# Varying a minibinder against a probable inosine/xanthosine triphosphatase

Our target is a probable inosine/xanthosine triphosphatase from Bacillaceae.

Target sequence: MKTIAVGTKNEAKIAAVRAVFGETGDRLVPLEVPSGVSRQPLSDEETRRGAIERAKRALEAIEADIGIGLEGGVMNIDGQWWLCNWGALIDRNGMTVAAGGARLALPPELGAGLEAGRELGELMEEYTGRRNIRTKEGAIGVFTNGRIDRAAMFSHIVALLAGQYEFFCQNGPFTV

Starting binder: NPELDEREARLKTGIANLIDILIDLIEELEKDPGGPKAPEIIEFIINTIEVIAELLIRLREVQIAKQ

The predicted pose of the binder on its target:
Amino acid sequence: MKTIAVGTKNEAKIAAVRAVFGETGDRLVPLEVPSGVSRQPLSDEETRRGAIERAKRALEAIEADIGIGLEGGVMNIDGQWWLCNWGALIDRNGMTVAAGGARLALPPELGAGLEAGRELGELMEEYTGRRNIRTKEGAIGVFTNGRIDRAAMFSHIVALLAGQYEFFCQNGPFTV
Amino acid sequence: NPELDEREARLKTGIANLIDILIDLIEELEKDPGGPKAPEIIEFIINTIEVIAELLIRLREVQIAKQ
């Protein structure tokens, strides 16, 4: 039985980890940890760095067997803003895996706010006219007409982490 | 010796954080004990208690090693 520290208290992210690791008999322990990056990352690299830092801090905070970090952010490609997200898994031996998740174009109306450092969640409330947007839907839910929600978005990343971790345990990590 | 001192401090901090987490989980359960999230909250309570117990054992082992 392994202890898996999940470096967030966010319900959608916890649900994603439970969906993938919930049947393994391992103990999931959610805990809030600093990301080491801005509250909302503004680049793909910053988002990845936040996910890795959360995994590391969660692992160390309670001497876990596995630490998992999930981070959402935004990025700009050729003047267009995109939703992005990353996950990371680090084990007690220092084996590290990271995986990128969904990329989705955001409407240009949000660009000024994102450049000014406003968070995507806040901008989504304005964009939708203050409808009841649950944290479960997020921008991903709004802009896919509900085909993908936040839990599904993060579950894909967690499945990538779990699968690659298992592959590395069986075959060794890729050397670069 | 400095490495054991650092690990002892980390274990104490980790146990304190887990106790705070446990208290928050119990309070959350009390708000809606028959609610749809109650089984998940109870699972996290049990997990947190088990990890606290495990870290307490490790802390004792570190304290013995420092003697």
């Amino acid at each position: 039985m392994k202890t898996i520290a999940v470096g967030t208290k966010n319900e959608a992210k916890i649900a994603a980890v439970r969906a993938v690791f919930g049947e393994t008999g391992d103990r999931l322990v959610p805990l809030e940890v600093p990301s080491g990056v801005s509250r909302q990352p503004l680049s793909d690299e910053e988002t990845r760095r936040g996910a890795i830092e959360r995994a590391k801090r969660a692992l160390e905070a309670i001497e876990a067997d596995i630490g998992i970090g999930l981070e959402g952010g935004v990025m700009n490609i050729d003047g267009q803003w995109w939703l992005c997200n990353w996950g990371a898994l680090i084990d007690r031996n220092g084996m590290t895996v990271a995986a990128g998740g969904a990329r989705l174009a955001l409407p240009p109306e949000l660009g000024a706010g994102l450049e000014a450092g406003r968070e995507l969640g806040e901008l989504m409330e304005e964009y939708t006219g203050r409808r009841n947007i649950r944290t479960k839907e997020g921008a991903i839910g709004v802009f896919t007409n509900g085909r993908i929600d936040r839990a599904a978005m993060f579950s894909h990343i967690v499945a990538l982490l779990a699968g690659q971790y298992e592959f590395f345990c069986q075959n060794g990590p890729f050397t670069v | 010796n400095p490495e054991l001192d650092e690990r002892e401090a980390r274990l104490k901090t980790g146990i304190a954080n887990l106790i705070d987490i446990l208290i928050d989980l119990i309070e959350e359960l009390e708000k809606d004990p028959g609610g749809p999230k109650a089984p998940e909250i109870i699972e996290f309570i049990i997990n947190t208690i088990e990890v606290i117990a495990e870290l307490l054992i490790r802390l004792r082992e570190v304290q013995i090693a420092k003697q």

Every structure and outcome here is a model's prediction, plausible but never measured.

## E40V, F44K and V51L

With the starting binder as our working design, E40V, F44K and V51L together sharply lower predicted affinity.

On the binder's second helix, Glu40 forms a salt bridge with the target's Arg18, while Phe44 lies against that arginine, Ile14 and Pro30. Val40 holds on to nothing, and Lys44 puts a positive charge beside Arg18. Leu51 does reach the target's Arg27, but contacts with its Leu31, Lys9 and Glu11 disappear. Trading attraction for repulsion at Arg18 probably hurts, though we cannot separate the three changes.

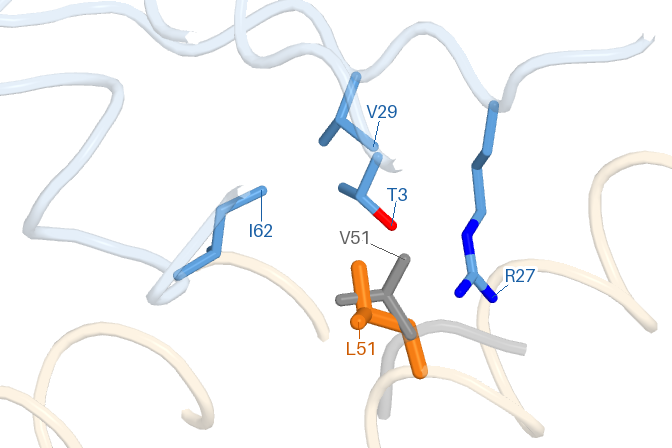
V51L near the target's Thr3, Arg27, Val29 and Ile62, with the old side chain gray, the new one orange and target residues blue. Here and below, any dashes link polar atoms that lie close in one sampled model; a bond that most other predictions lack is treated as absent in the text.

## R7L and R58Y

Next we examine binding for the R7L, R58Y variant, and the computed result is a large loss relative to the working design.

The binder's Arg7, on the first helix, and Arg58, on the second, both pair with the target's Glu63, and Arg58 also hydrogen-bonds to its backbone. Neither replacement is charged. Leu7 finds no lasting partner, and the binder settles in a different pose, with Tyr58 against the target's Met1 and Arg27. Glu63 may be helping to orient the binder.

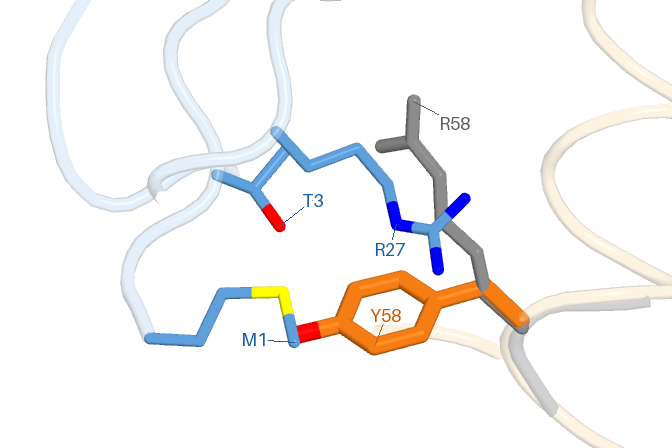
R58Y with the target's Met1, Thr3 and Arg27, the old binder laid onto the new pose.

## E43D and R58P

A quick pass on E43D with R58P: the pair seems to hurt predicted binding badly.

At binder position 43, the shorter aspartate keeps the salt bridge to the target's Arg18. Pro58, however, retains none of arginine's hold on the target's Glu63. Proline also lacks the backbone NH that a helix relies on, so it is the likelier culprit.

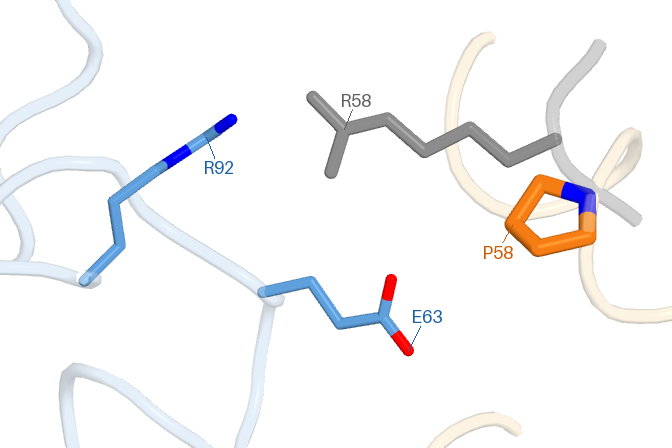
R58P beside the target's Glu63 and Arg92.

## G14Y and R58Y

For the G14Y, R58Y variant, the expected strength of binding shrinks drastically.

The model cannot place this binder reliably, so we have only the old contacts to go on. Gly14, on the first helix, just grazes the target's Ala61 and Ile62, where a tyrosine ring may not fit. The variant also gives up Arg58's bonds to the target's Glu63.

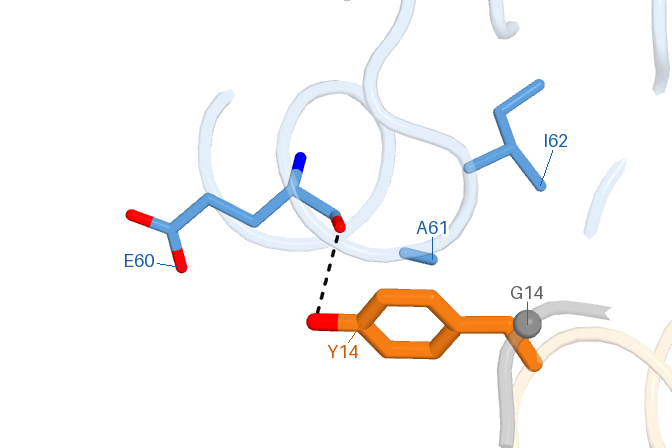
G14Y near the target's Glu60, Ala61 and Ile62.

## E43D and R58H

The modelled interaction between the target and the E43D, R58H variant suffers.

The binder's Asp43 again pairs with the target's Arg18, although Phe44 slips off that arginine. His58 hydrogen-bonds to the target's Glu63 but makes no salt bridge. This variant differs from the proline one only at position 58, so we can say histidine is the less damaging of the two, perhaps because it preserves both the helix and a polar contact.

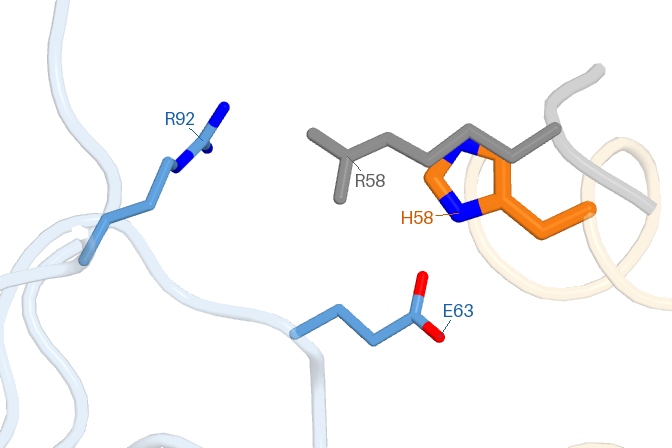
R58H beside the target's Glu63 and Arg92.

## L11N and N47I

Carrying L11N and N47I, the binder is predicted to attach to the target more firmly.

On the first helix, Leu11 rests against the target's Glu63, whereas Asn11 only brushes it. On the second, Ile47 stays against the target's Arg27 but cannot make Asn47's hydrogen bond to the Leu28 backbone. Those local losses do not explain a gain.

Elsewhere, the binder's Arg10 leans on Glu63, Asn17 bonds to the target's Ala61 backbone, and Val51 meets its Thr3, while the binder's Arg7, Asp24 and Glu43 lose salt bridges. This resettling may be what helps. Both changes go into the working design.

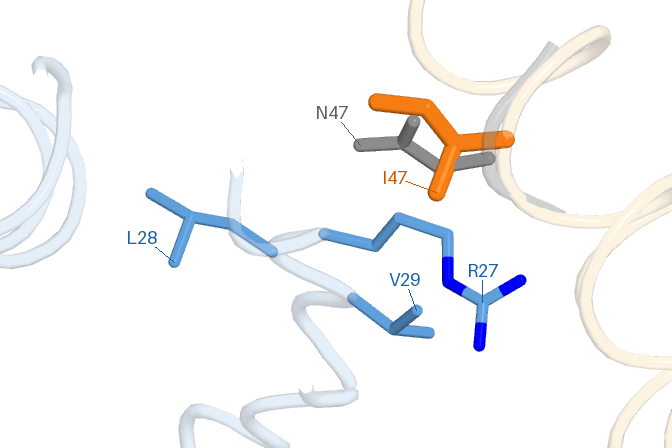
N47I beside the target's Arg27, Leu28 and Val29.

## T13Y and I47D

Against this new baseline, T13Y with I47D greatly lowers predicted affinity.

Locally, things look attractive. Tyr13, on the first helix, lies against the target's Ala61, which threonine hardly reached, and Asp47 restores the hydrogen bond to the target's Leu28 backbone. But the binder's Arg10 leaves Glu63, where Arg7 takes over, and Asn17 shifts from Ala61 to the target's Leu31 and Glu32. The first helix may have been nudged out of place. Notice that the Leu28 bond does not guarantee a gain.

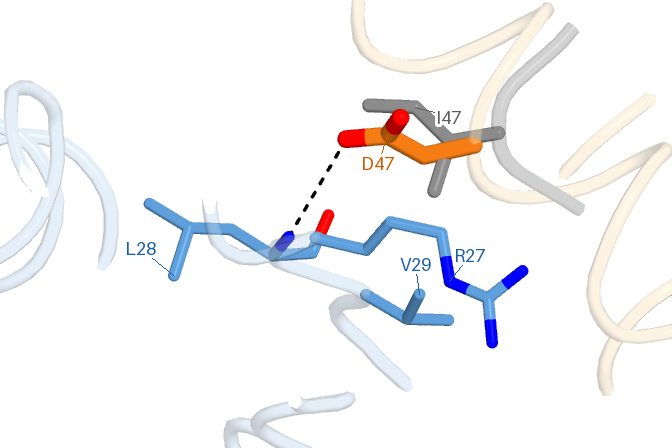
I47D beside the target's Arg27, Leu28 and Val29.

## R10E, D24L and E54R

When we examine binding for R10E, D24L and E54R, the prediction falls far below the working design.

No dependable pose emerges. Two changes reverse the charge in a salt bridge: the binder's Arg10 pairs with the target's Glu63, and its Glu54 with the target's Arg27. Repulsion at both sites is a reasonable guess. Asp24, on the first helix, has only a marginal contact with the target's Lys9 to lose.

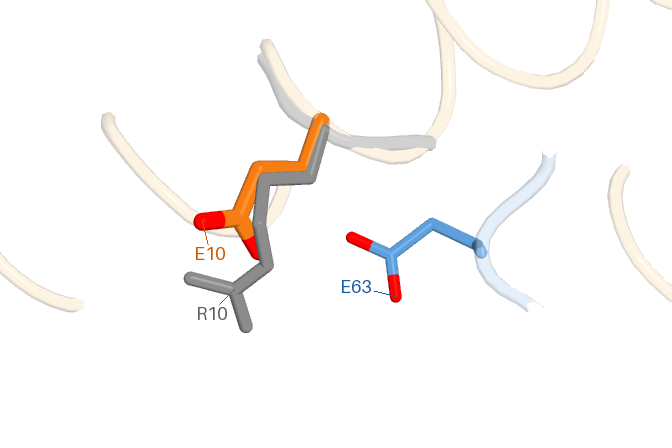
R10E near the target's Glu63, the variant laid onto the earlier design's pose.

## R10Q and V51I

At a quick look, R10Q with V51I seems to do serious harm to modelled binding.

The binder's Ile51 touches the target's Thr3 and Arg27, just as valine does. Neutral Gln10, though, scarcely reaches the target's Glu63, and the binder's Leu55 comes away from it too. A new bond from the Asn11 backbone to Glu63, and salt bridges to the target's Lys9 and Arg27, do not compensate. I suspect the missing charge at position 10.

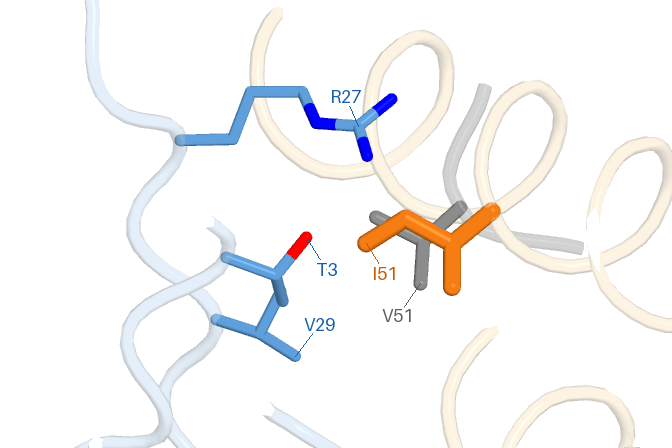
V51I beside the target's Thr3, Arg27 and Val29.

## G14S and E50I

With G14S and E50I, the computed strength of binding shrinks.

Both positions actually gain contact. The binder's Ser14 presses against the target's Ile62 and Glu63, and Ile50, on the second helix, against its Arg27. The binder's Glu43 also regains the target's Arg18. Yet Arg10 and Leu55 no longer sit snugly on Glu63. Even serine may crowd position 14, though removing an acid near Arg27 could matter as well.

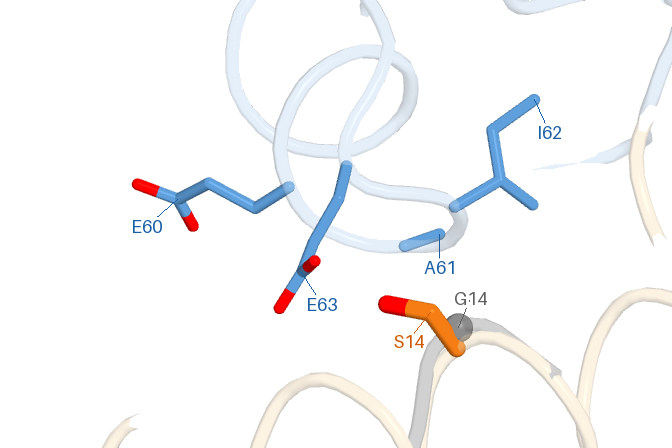
G14S beside the target's Glu60, Ala61, Ile62 and Glu63.

## N17Q, L18K and E43D

The predicted interaction with the N17Q, L18K, E43D variant suffers severely.

The model finds no trustworthy placement. In the working design, the binder's Asn17 bonds to the target's Ala61 backbone, and Leu18 covers its Ile62. Glutamine may be too long for that bond, and lysine would bring a charge into a hydrophobic contact. Glu43 is hardly engaging the target's Arg18 at this stage, so shortening it is a weaker suspect.

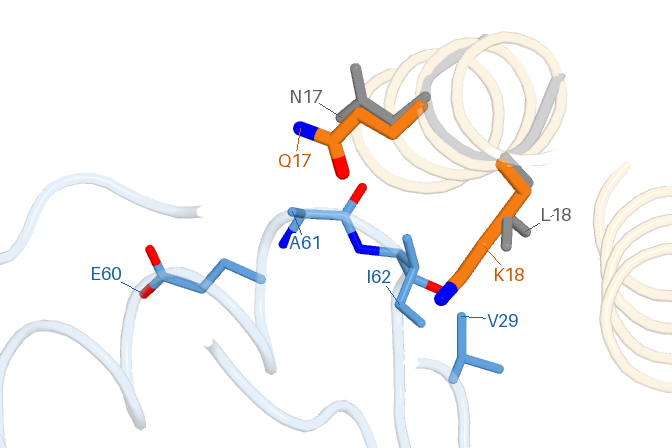
L18K and N17Q near the target's Val29, Glu60, Ala61 and Ile62, the variant laid onto the earlier design's pose.

## E50P and R58L

Carrying E50P and R58L, the binder is expected to attach much less firmly.

Again the pose is uncertain. The binder's Glu50 only skims the target's Arg27, but a proline here could bend the second helix. Arg58 now pairs with the target's Asp65, which leucine cannot do. Removing its positive charge from beside the target's Arg92 is evidently not enough to rescue the variant.

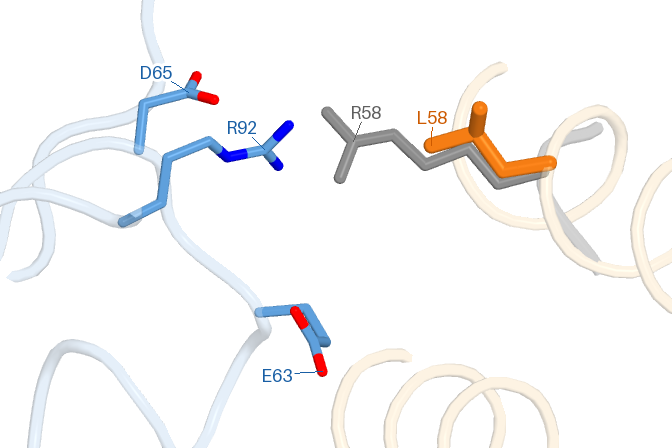
R58L near the target's Glu63, Asp65 and Arg92, the variant laid onto the earlier design's pose.

## N1S, A16G and I47N

Relative to the working design, N1S, A16G and I47N raise predicted affinity.

Binder positions 1, in the terminal loop, and 16, on the first helix, make no lasting target contact before or after. Asn47 returns, resting on the target's Arg27 and recovering the hydrogen bond to the Leu28 backbone. Meanwhile the binder's Ile21 gains the target's Val29, Phe44 gains Ile14, and Glu43 pairs with Arg18.

The fit looks closer, but no single change can take the credit. Since Asn47 is back, the earlier gain may have owed more to L11N. We carry all three changes forward, along with Asn11.

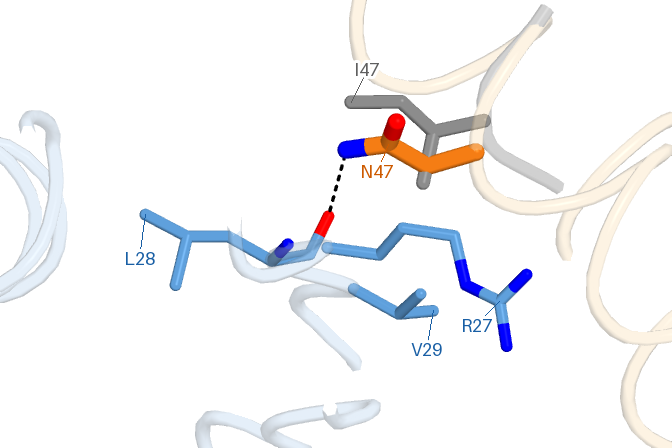
I47N beside the target's Arg27, Leu28 and Val29.

## E43R and E50R

For E43R with E50R, the binding we compute is a steep loss against the updated working design.

The binder's Glu43 and Glu50 now form salt bridges with the target's Arg18 and Arg27, respectively. The changes would set arginine against arginine at both places, which plausibly explains why the model cannot settle on a pose.

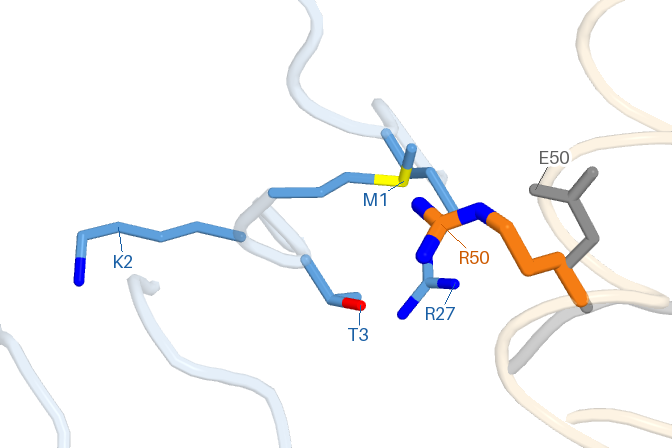
E50R near the target's Met1, Lys2, Thr3 and Arg27, the variant laid onto the earlier design's pose.

## K37F and E43R

A quick pass on K37F with E43R suggests weaker binding in the model.

Lys37, early in the binder's second helix, pairs with the target's Glu11, whereas phenylalanine makes only a glancing contact. Arg43 loses the bridge to the target's Arg18, and the binder's Glu40 sits less closely against that residue. Both lost charge pairs probably contribute. The loss is milder than when E43R came with E50R, hinting that the acid at position 50 matters.

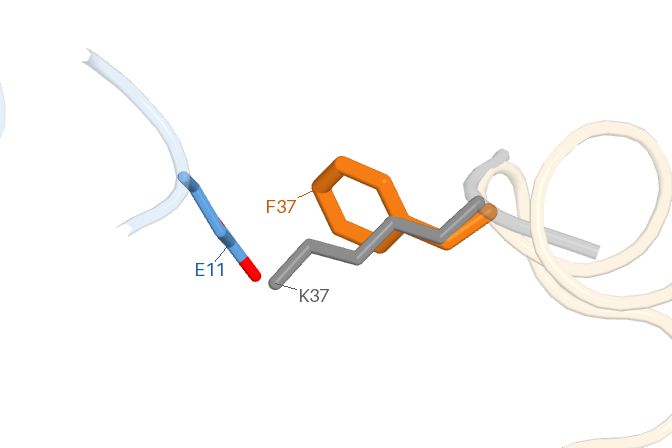
K37F beside the target's Glu11.

## F44Y and V51P

For the F44Y, V51P variant, predicted binding strength drops sharply.

The binder's Phe44 nestles among the target's Ile14, Arg18, Leu28 and Pro30. Tyr44 hydrogen-bonds to Arg18, but of that snug fit it keeps only Pro30. The binder's Pro51 still touches the target's Thr3 and Arg27, though it may strain the helix. Either the added hydroxyl or the proline could be responsible.

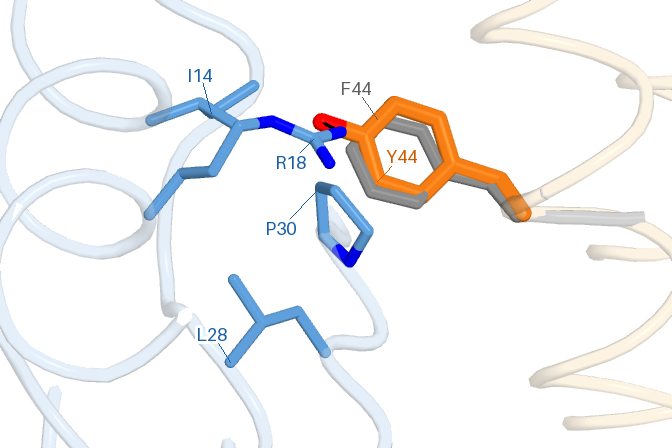
F44Y among the target's Ile14, Arg18, Leu28 and Pro30.

## What this target wants

The best design overall is the N1S, A16G, I47N variant, whose net changes from the start are N1S, L11N and A16G. Its interface is modelled with confidence, and it is predicted to bind better than the starting binder.

Final binder: SPELDEREARNKTGIGNLIDILIDLIEELEKDPGGPKAPEIIEFIINTIEVIAELLIRLREVQIAKQ

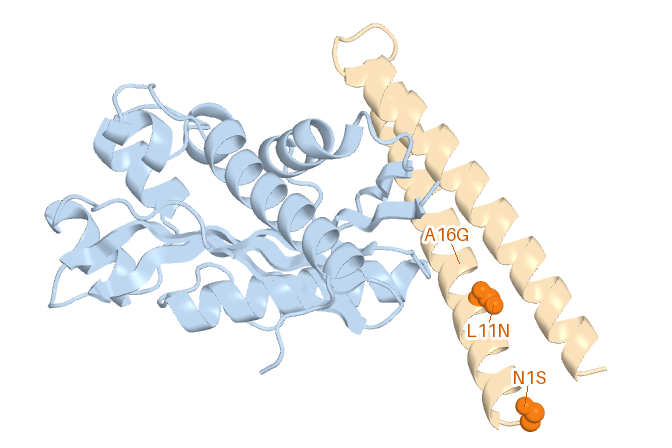
The whole final complex, with the target pale blue, the binder pale orange and side chains that differ from the start as orange spheres.

Because the changes came in groups, our lessons about single positions are inferences. The predictions favor matched charges: binder acids at 40 and 43 for the target's Arg18, acids at 50 and 54 for its Arg27, Lys37 for its Glu11, and arginines at 10 and 58 around its Glu63.

They also favor hydrophobic side chains between those charges. The binder's Phe44 fills the patch formed by the target's Ile14, Leu28 and Pro30. Leu18 covers Ile62, Ile21 meets Val29 and Leu31, Val51 meets Thr3 and Arg27, and Leu55 rests on Glu63. Binder asparagines at 17 and 47 suit the target's backbone at Ala61 and Leu28, although isoleucine also serves at 47. Position 11 appears comfortable with asparagine, and 14 seems best left as glycine.

What the predictions discourage is reversing or removing those charges, putting lysine into the hydrophobic contacts, adding bulk at 14, and placing proline within the second helix.